# Reading side-chain replacements in a minibinder for a Pedobacter response regulator domain

The starting design is a 74-residue helical minibinder, modeled with its first two helices against a response regulatory domain-containing protein from Pedobacter antarcticus. The target sequence may represent just one domain of that protein.

Target: MKSTTTLNIVIVDDNLIYQRIISYSLKQNSYNILFQAENGQDCLDQLRQSVVLPHLIILDLDMPVMNGYDTAIHLKASWPAIKIIAYSSTEDPKAFQKIMANGADHFVSKGNDIQELIRKIAQLIIPEVNENIQNGWRKV

Starting design: QNLNGGSVSLEEFVALAQKAAKEVRELFPEYTKEEIDKALEIFVEKNMSGEIPQSEYPDYFTGEYIVEIIKENQ

Predicted starting complex, target first:
Amino acid sequence: MKSTTTLNIVIVDDNLIYQRIISYSLKQNSYNILFQAENGQDCLDQLRQSVVLPHLIILDLDMPVMNGYDTAIHLKASWPAIKIIAYSSTEDPKAFQKIMANGADHFVSKGNDIQELIRKIAQLIIPEVNENIQNGWRKV
Amino acid sequence: QNLNGGSVSLEEFVALAQKAAKEVRELFPEYTKEEIDKALEIFVEKNMSGEIPQSEYPDYFTGEYIVEIIKENQ
Repeated sequence: MKSTTTLNIVIVDDNLIYQRIISYSLKQNSYNILFQAENGQDCLDQLRQSVVLPHLIILDLDMPVMNGYDTAIHLKASWPAIKIIAYSSTEDPKAFQKIMANGADHFVSKGNDIQELIRKIAQLIIPEVNENIQNGWRKV
Repeated sequence: QNLNGGSVSLEEFVALAQKAAKEVRELFPEYTKEEIDKALEIFVEKNMSGEIPQSEYPDYFTGEYIVEIIKENQ
């Protein structure tokens, strides 16, 4: 019997419509949404109170109160094991360099099909499975 | 379908949906933000499931359609 691991994801975005699009697509792909936050500060506050930590945060950049650039710094300082996918409308290459320097693991454009985000999430899972096989581990 | 080669991009969809919500706030002030937000969630689900074909987007991205959703879900 293969063991399955529930992938816990957090959505951080101040736009209700993006929140719903992302959550719908994640649920259709059998991912678990741990919580949703409307800005970086809300995300940090909820993480501090959460018993379970997410594997992945989908992080918008342009948000009120605390933007995604500052949020990424705080996330890497306090929860460095959490993966970060920046999910942004920007085409500014300086924004890409800044968020990656602040600790994002990947960057996905909001200008494309939502399936690009879903594919990037799957890539995060697949390398860990491949590492276990290469090291002689098998999931039960 | 991996490319945004259809008639409406994700960003365009979001902008159109926000415009429709603004129409409700301006033309139908009797509805609350909570009612409008709930209707927008349902609207997104109808679109993501394919219930609303993209060829009909001008007809469905309206304040009147959002109000219909509100009324159906009261």

Binder helix 1 lays Leu10, Phe13 and Val14 over a hydrophobic patch formed by target Ile17, Tyr18 and Ile21, while binder Glu11 rests on target Gly111 in a loop. From helix 2, Val44 and Met48 cover target Arg20, Ile21 and Tyr24. Binder Asp37 and Glu41 lean on target Leu16, and binder Glu41 and Glu45 form salt bridges with target Arg20.

All structures here are models, and every effect on binding is a computed estimate that no experiment has checked. Each design makes replacements in the current lead, meaning the best binder so far, and is compared with it.

## Design 1: p.Asn2Ser + p.Asn4Ser + p.Leu10Lys + p.Ile69Leu

The calculation strongly disfavors this set and finds no reliable binding arrangement. Of the replaced residues, only Leu10 is well seated in the interface, against target Tyr18 and Ile21. Burying a lysine charge there is a plausible cost, although the other replacements could contribute.

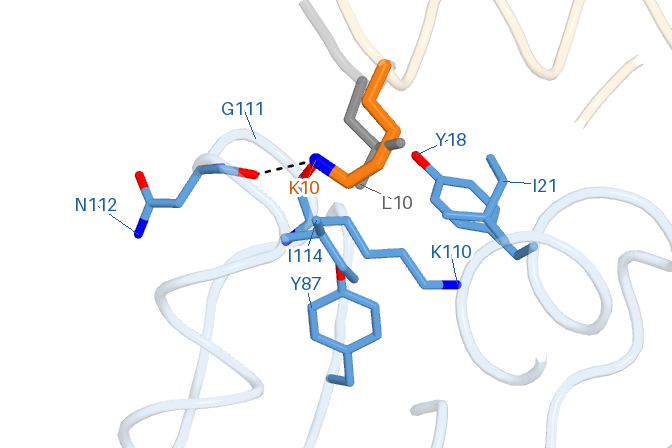
Binder p.Leu10Lys near target Tyr18, Ile21 and Tyr87, with the old side chain gray, the new one orange and target residues blue. Throughout, dashed lines are the polar contacts of just the one model drawn; the text follows the consensus of the predictions, so the two can differ.

## Design 2: p.Gln18Phe + p.Asp37Met

This pair is heavily disfavored. In the lead, Gln18 on helix 1 grazes target Asn15 and Ile17, and Asp37 lies against target Leu16. Greasier side chains might seem to suit those neighbors, but the complex is too uncertain for its contacts to explain the loss.

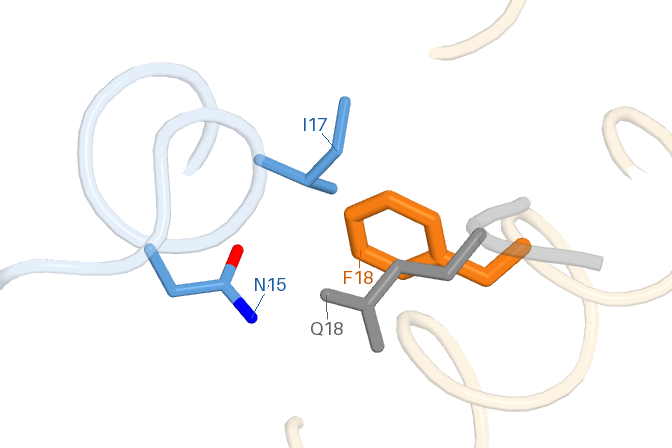
Binder p.Gln18Phe beside target Asn15 and Ile17.

## Design 3: p.Ser9Ala + p.Phe13Ala

The two alanines are strongly disfavored, with no dependable docking. Binder Ser9 only brushes target Gly111, whereas binder Phe13 covers target Ile17 and Ile21. Cutting that ring back to a methyl group probably removes useful hydrophobic packing.

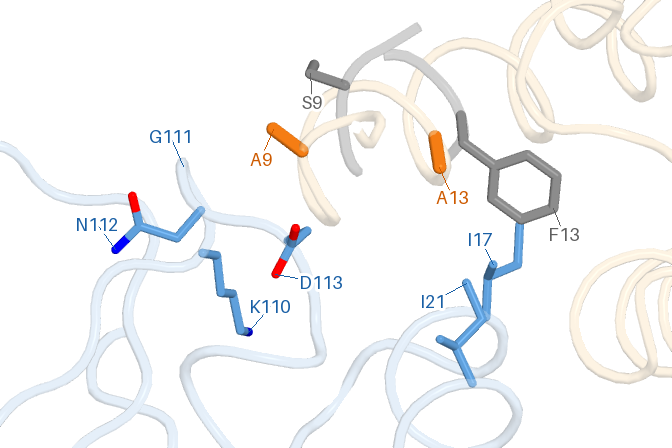
Binder p.Ser9Ala + p.Phe13Ala with target Ile17, Ile21 and Gly111.

## Design 4: p.Leu10Gln + p.Glu35Gln

The calculation favors this pair, and both replacements enter the current lead. Binder Gln10 keeps leucine's packing against target Tyr18 and Ile21, then adds hydrogen bonds to target Tyr87 and the backbone of target Lys110. Glutamine seems suited to this boundary, since its methylenes can lie on the hydrophobic patch while its amide reaches polar partners. Binder position 35, in helix 2, has no persistent target contact before or after, though an indirect contribution remains possible.

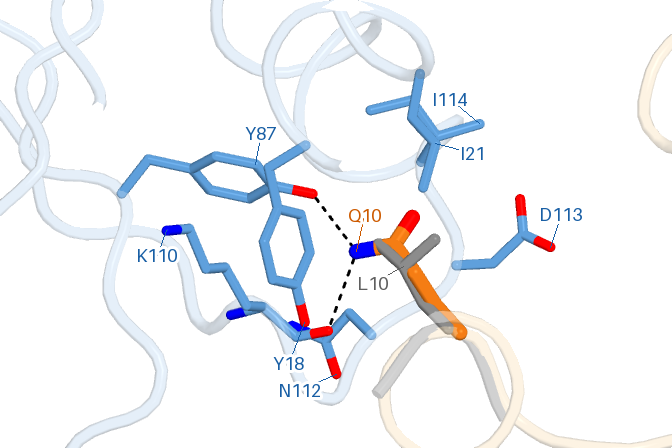
Binder p.Leu10Gln among target Tyr18, Ile21, Tyr87 and Lys110.

## Design 5: p.Glu11Ser + p.Phe13Asn + p.Val14His + p.Glu41Arg

This combination is disfavored by a wide margin, and the binder cannot be placed reliably. Polar groups replace Phe13 and Val14, which cover target Ile17, Tyr18 and Ile21 in the lead. Meanwhile, binder Glu41, a salt-bridge partner of target Arg20, turns positive. Both lost packing and charge repulsion are reasonable suspects.

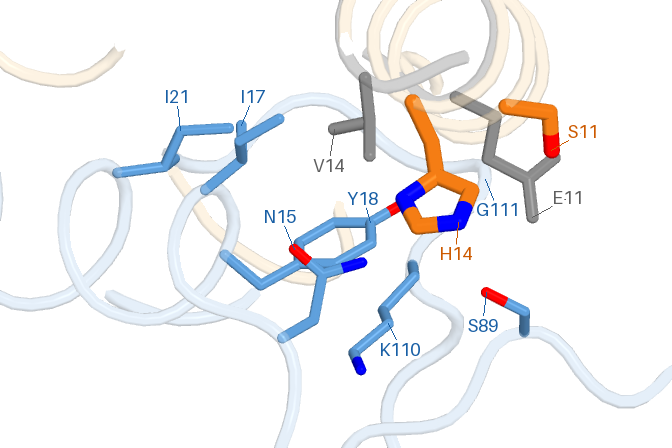
Binder p.Glu11Ser + p.Val14His, overlaid on the earlier pose, near target Ile17, Tyr18 and Lys110.

## Design 6: p.Gln18Asn + p.Leu40Ile

These replacements are strongly disfavored. Binder Asn18 skims target Asn15 and Ile17 much as glutamine does. On helix 2, Ile40 retains leucine's contact with target Leu16 and also reaches target Ile17. The contacts do not explain so large a drop from such conservative chemistry.

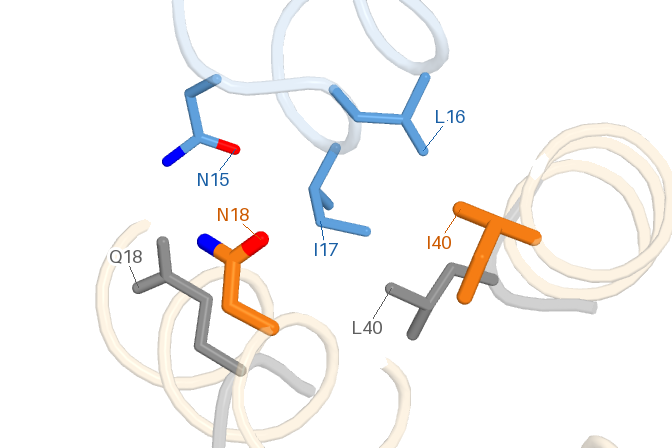
Binder p.Gln18Asn + p.Leu40Ile beside target Asn15, Leu16 and Ile17.

## Design 7: p.Val14Ile + p.Glu41Lys + p.Glu45Arg + p.Met48Phe

The calculation sharply disfavors this design and gives no trustworthy complex. Both glutamates that pair with target Arg20 become cations, probably turning attraction into repulsion. Extra bulk at binder positions 14 and 48 could also disturb the fit against target Ile17, Tyr18, Ile21 and Tyr24.

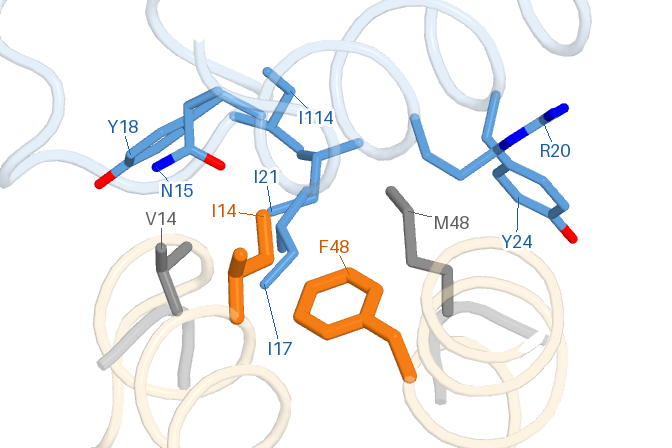
Binder p.Val14Ile + p.Met48Phe, superimposed on the earlier pose, with target Ile17, Tyr18, Ile21 and Tyr24.

## Design 8: p.Leu3Phe + p.Leu40Ile

The result is essentially neutral, so the current lead stays. Binder position 3, in the N-terminal loop, makes no lasting target contact with either side chain, and Ile40 again touches target Leu16 and Ile17. Its tolerance here points toward p.Gln18Asn as the problem in design 6, assuming Phe3 is not masking a cost.

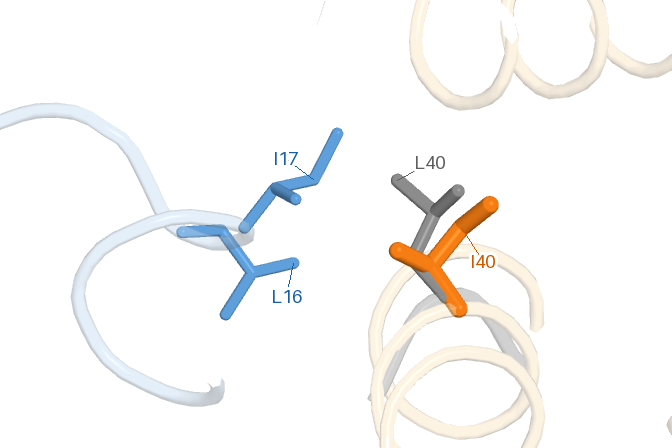
Binder p.Leu40Ile next to target Leu16 and Ile17.

## Design 9: p.Glu11Met + p.Phe13Leu + p.Val44Pro + p.Glu45Ser

This set is heavily disfavored, leaving the binding geometry unresolved. Binder Val44 normally sits against target Arg20 and Ile21, and proline, lacking a backbone NH, may distort helix 2 there. Serine also cannot reproduce the salt bridge from binder Glu45 to target Arg20. The helix 1 replacements may add to the damage.

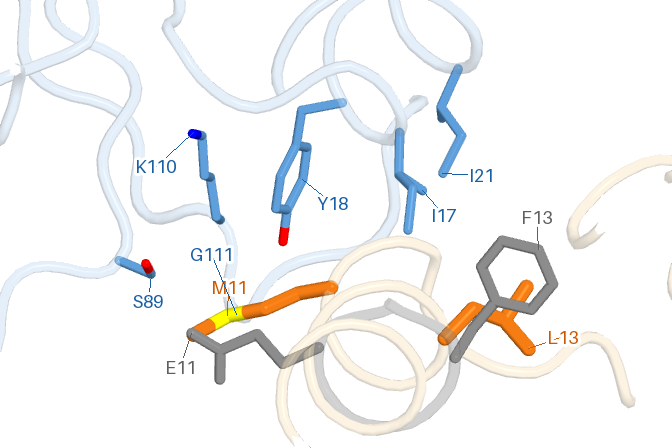
Binder p.Glu11Met + p.Phe13Leu with target Ile21, Lys110 and Gly111.

## Design 10: p.Glu11Met + p.Gln18Leu + p.Asp37Glu + p.Leu40Phe

The calculation disfavors this combination. Locally it looks reasonable: Met11 stays against target Lys110 and Gly111, Glu37 and Phe40 keep target Leu16 covered, and Leu18 and Phe40 settle onto target Ile17. Elsewhere, however, packing disappears between binder Gln10, Glu41 and Glu45 and target Ile21, Leu16 and Arg20, respectively. The new side chains may be shifting the whole interface.

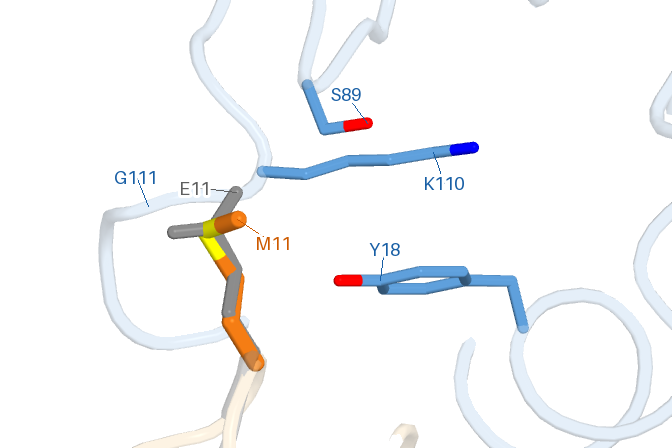
Binder p.Glu11Met near target Tyr18, Lys110 and Gly111.

## Design 11: p.Glu11Asn + p.Met48Ile

Together these are strongly disfavored. Binder Asn11 gains a hydrogen bond to target Tyr18 but gives up glutamate's packing against target Lys110 and Gly111. Binder Ile48 still meets target Ile21 and Tyr24, yet binder Leu40 and Glu41 come away from target Leu16. The new bond apparently cannot repay the lost packing.

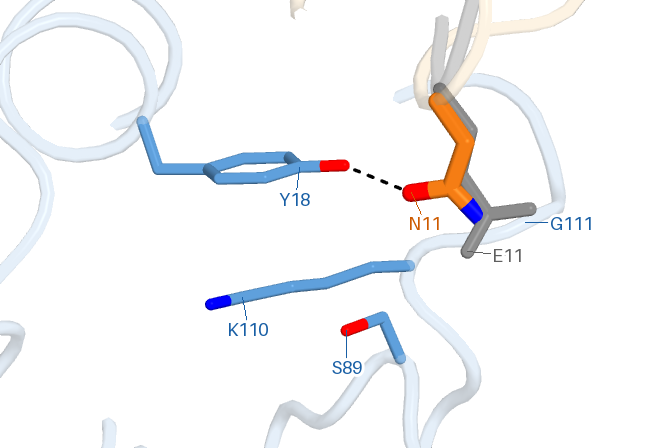
Binder p.Glu11Asn alongside target Tyr18, Lys110 and Gly111.

## Design 12: p.Gln18Glu + p.Asp37His + p.Leu40Ile + p.Glu41Asp

This design comes out disfavored. Binder Glu18 hydrogen-bonds to target Asn15 and rests on target Ile17, while His37 maintains contact with target Leu16. Binder Ile40 and Asp41 both lose that leucine. Asp41 keeps its salt bridge to target Arg20, but binder Glu45 loses its own, along with its packing there. Weakening along helix 2 may outweigh the added contacts on helix 1.

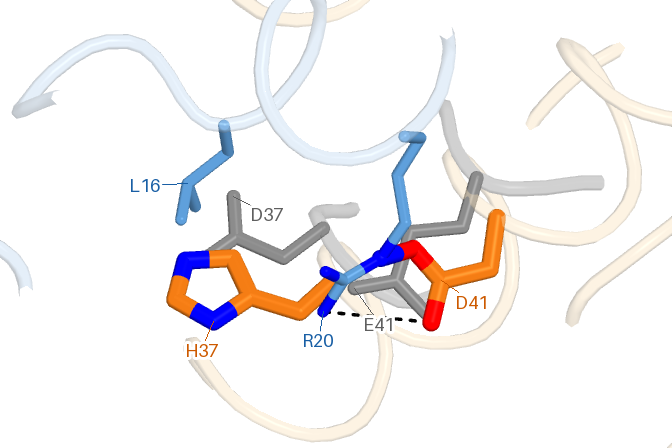
Binder p.Asp37His + p.Glu41Asp beside target Leu16 and Arg20.

## Design 13: p.Glu11His + p.Met48Phe

The calculation disfavors this pair by a large margin. Like asparagine, His11 trades packing on target Lys110 and Gly111 for a hydrogen bond to target Tyr18. Binder Phe48 retains target Ile21 and Tyr24, and Leu40 picks up target Ile17. However, binder Glu41 and Glu45 lose packing against target Leu16 and Arg20, respectively. A rigid ring may seat helix 2 less well than flexible methionine.

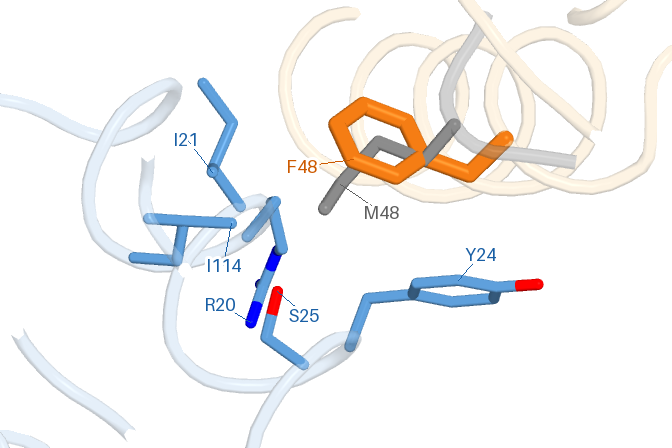
Binder p.Met48Phe with target Arg20, Ile21 and Tyr24.

## Design 14: p.Glu11His + p.Phe13Tyr

This pairing is also strongly disfavored. Binder His11 now makes only glancing contact with target Tyr18 and Lys110, while Tyr13 preserves phenylalanine's contact with target Ile21. Both His11 designs lose packing on the target loop, suggesting a shared cause, though a hydroxyl near the hydrophobic patch could carry its own penalty.

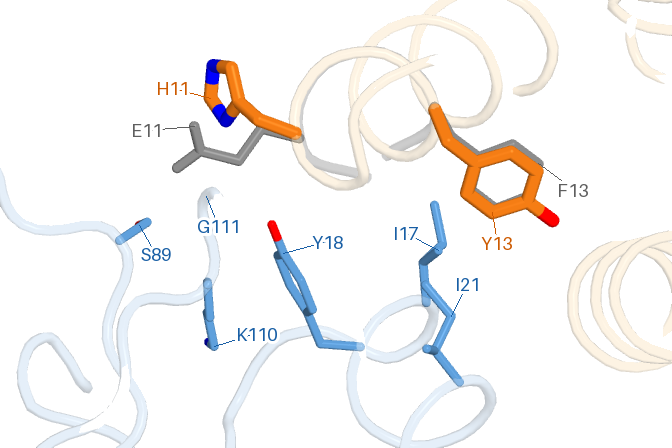
Binder p.Glu11His + p.Phe13Tyr near target Tyr18, Ile21 and Lys110.

## Design 15: p.Leu3Phe + p.Val8Ile + p.Gln18Glu + p.Gln54Ala

This set is favored by the calculation, and all four replacements join the current lead. Where Gln18 barely reaches, Glu18 hydrogen-bonds to target Asn15 and lies against target Ile17; a carboxylate is a good acceptor for an amide donor. Binder Phe3 now meets target Ile21, which binder Gln10 releases, and binder Asn4 gains a backbone hydrogen bond to target Asp113. Binder loop positions 8 and 54 still have no stable target contact.

Phe3 and Glu18 each appear earlier without an overall gain, so their value may depend on the accompanying replacements.

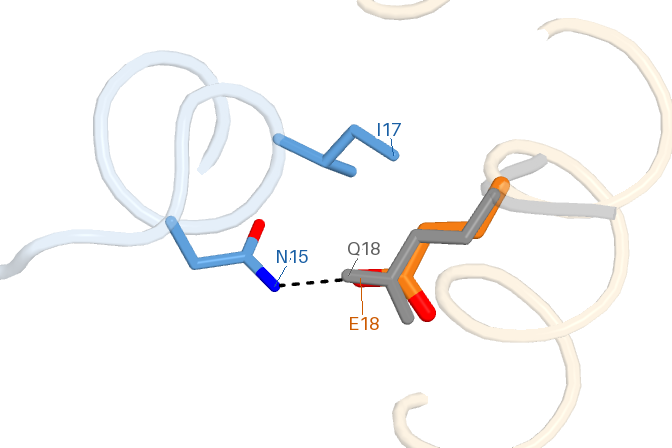
Binder p.Gln18Glu next to target Asn15 and Ile17.

## Design 16: p.Asn4Tyr + p.Glu11Asn + p.Glu41Gln + p.Met48Glu

Against the new lead, this design is strongly disfavored and has no convincing placement. Neutral Gln41 cannot form a salt bridge with target Arg20, and Glu48 brings a charge to where methionine covers target Ile21 and Tyr24. Either could hurt, as could altering binder Asn4 and Glu11, which both engage the target loop.

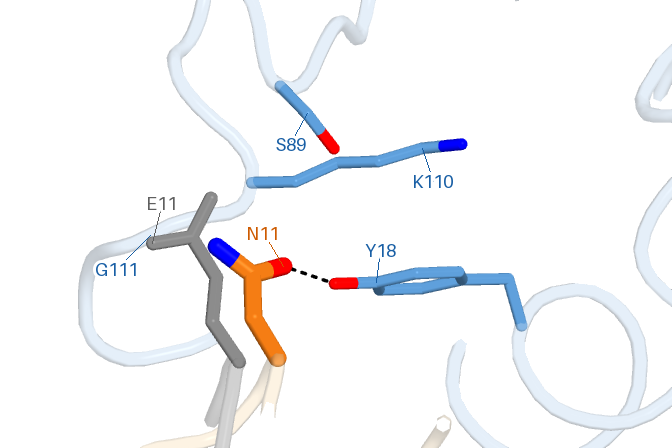
Binder p.Glu11Asn with target Tyr18, Ser89, Lys110 and Gly111.

## Design 17: p.Gln1Tyr + p.Asn2Arg + p.Val14Asn + p.Met48Val

The calculation heavily disfavors these replacements, and the docking becomes uncertain. In the lead, the first two binder residues only skim target Gly111 and Asp113, so the helical positions are likelier causes. Asn14 introduces polarity opposite target Ile17 and Tyr18, and Val48 may be too short to span target Ile21 and Tyr24.

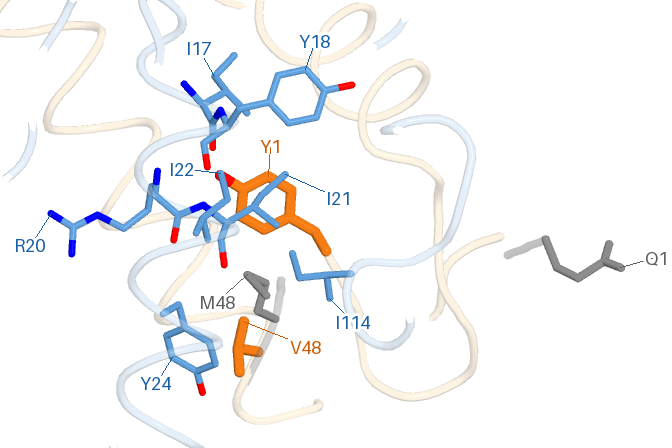
Binder p.Gln1Tyr + p.Met48Val, placed on the earlier pose, with target Tyr18, Ile21 and Tyr24.

## Design 18: p.Gln1Glu + p.Glu41Gln + p.Val44Ile + p.Met48Gln

Here the result is sharply disfavored, without a credible bound arrangement. Binder position 41 again loses the charge that complements target Arg20. Binder Gln48 roughly matches methionine's length but offers an amide to target Ile21 and Tyr24, while binder Ile44 adds bulk nearby. Similar shape seems insufficient when the chemistry changes.

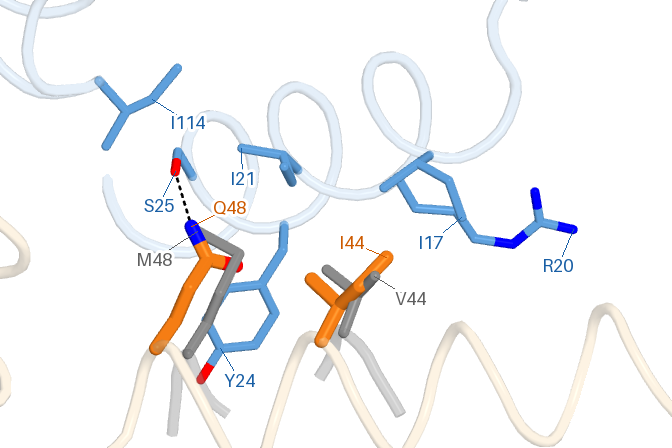
Binder p.Val44Ile + p.Met48Gln beside target Arg20, Ile21 and Tyr24.

## Design 19: p.Gln1Asn + p.Asn4Asp + p.Glu11Tyr + p.Asp37Asn

The calculation disfavors this set. Binder Tyr11 keeps target Lys110 and Gly111, adds target Ser89 and hydrogen-bonds to the backbone of target Gly111. Binder Asn37 stays on target Leu16. However, binder Asn1 and Asp4 only brush target Asp113, so position 4 loses its hydrogen bond, and binder Gln10 loses its bond to the backbone of target Asn112. Those losses may outweigh tyrosine's gains.

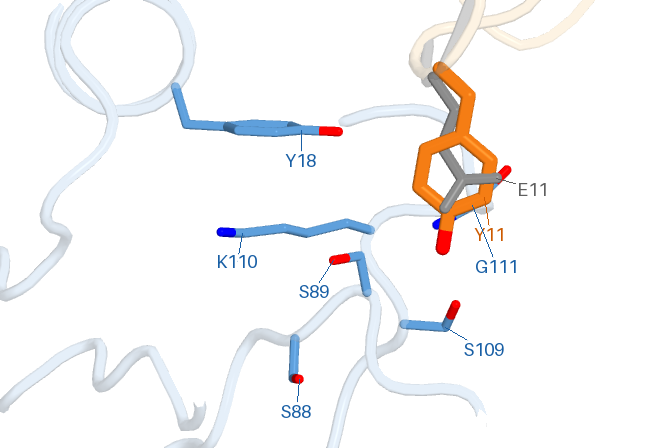
Binder p.Glu11Tyr among target Ser89, Lys110 and Gly111.

## The resulting binder

The best overall is design 15, which carries p.Leu3Phe + p.Val8Ile + p.Leu10Gln + p.Gln18Glu + p.Glu35Gln + p.Gln54Ala. The calculation strongly favors it over the start and models its interface with confidence.

Final sequence: QNFNGGSISQEEFVALAEKAAKEVRELFPEYTKEQIDKALEIFVEKNMSGEIPASEYPDYFTGEYIVEIIKENQ

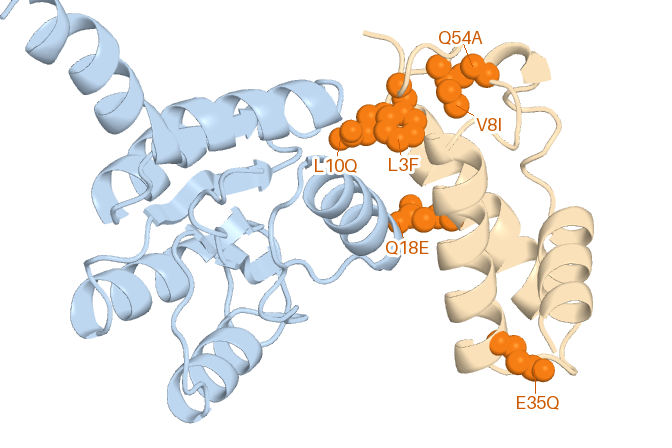
The whole final complex, with the target pale blue, the binder pale orange and side chains that differ from the start as orange spheres.

## What this target wants from a binder

The predictions favor hydrophobic cover over the target helix, with polar partners around its edge. Because every design combines replacements, preferences at single positions are inferences.

In the center, the favored arrangement has an aromatic Phe13, compact Val14 and Val44, and flexible, nonpolar Met48 facing target Ile17, Tyr18, Ile21 and Tyr24. Binder Phe3 and Ala17 extend that cover. Binder Asp37 and Leu40 rest on target Leu16, with isoleucine tolerated at position 40 in one setting. Long acidic side chains at binder positions 41 and 45 pair with target Arg20.

At the edge, the predictions favor binder Gln10, which in the final model hydrogen-bonds to target Tyr87 and the backbone of target Lys110, Asn112 and Ile114. Binder Glu11 and Asn4 also hold that target loop, and binder Glu18 reaches target Asn15.

The predictions argue against neutralizing or reversing the charges facing target Arg20, making the central hydrophobic residues smaller or polar, or putting lysine at binder position 10 or proline at 44. Every design that replaces binder Glu11, Phe13, Val14, Glu41 or Met48 is disfavored, even when the swap looks conservative. Avoid judging a replacement by its own new contact, since several disfavored designs gain one while losing their hold on target Leu16, Arg20 or the loop around target Gly111.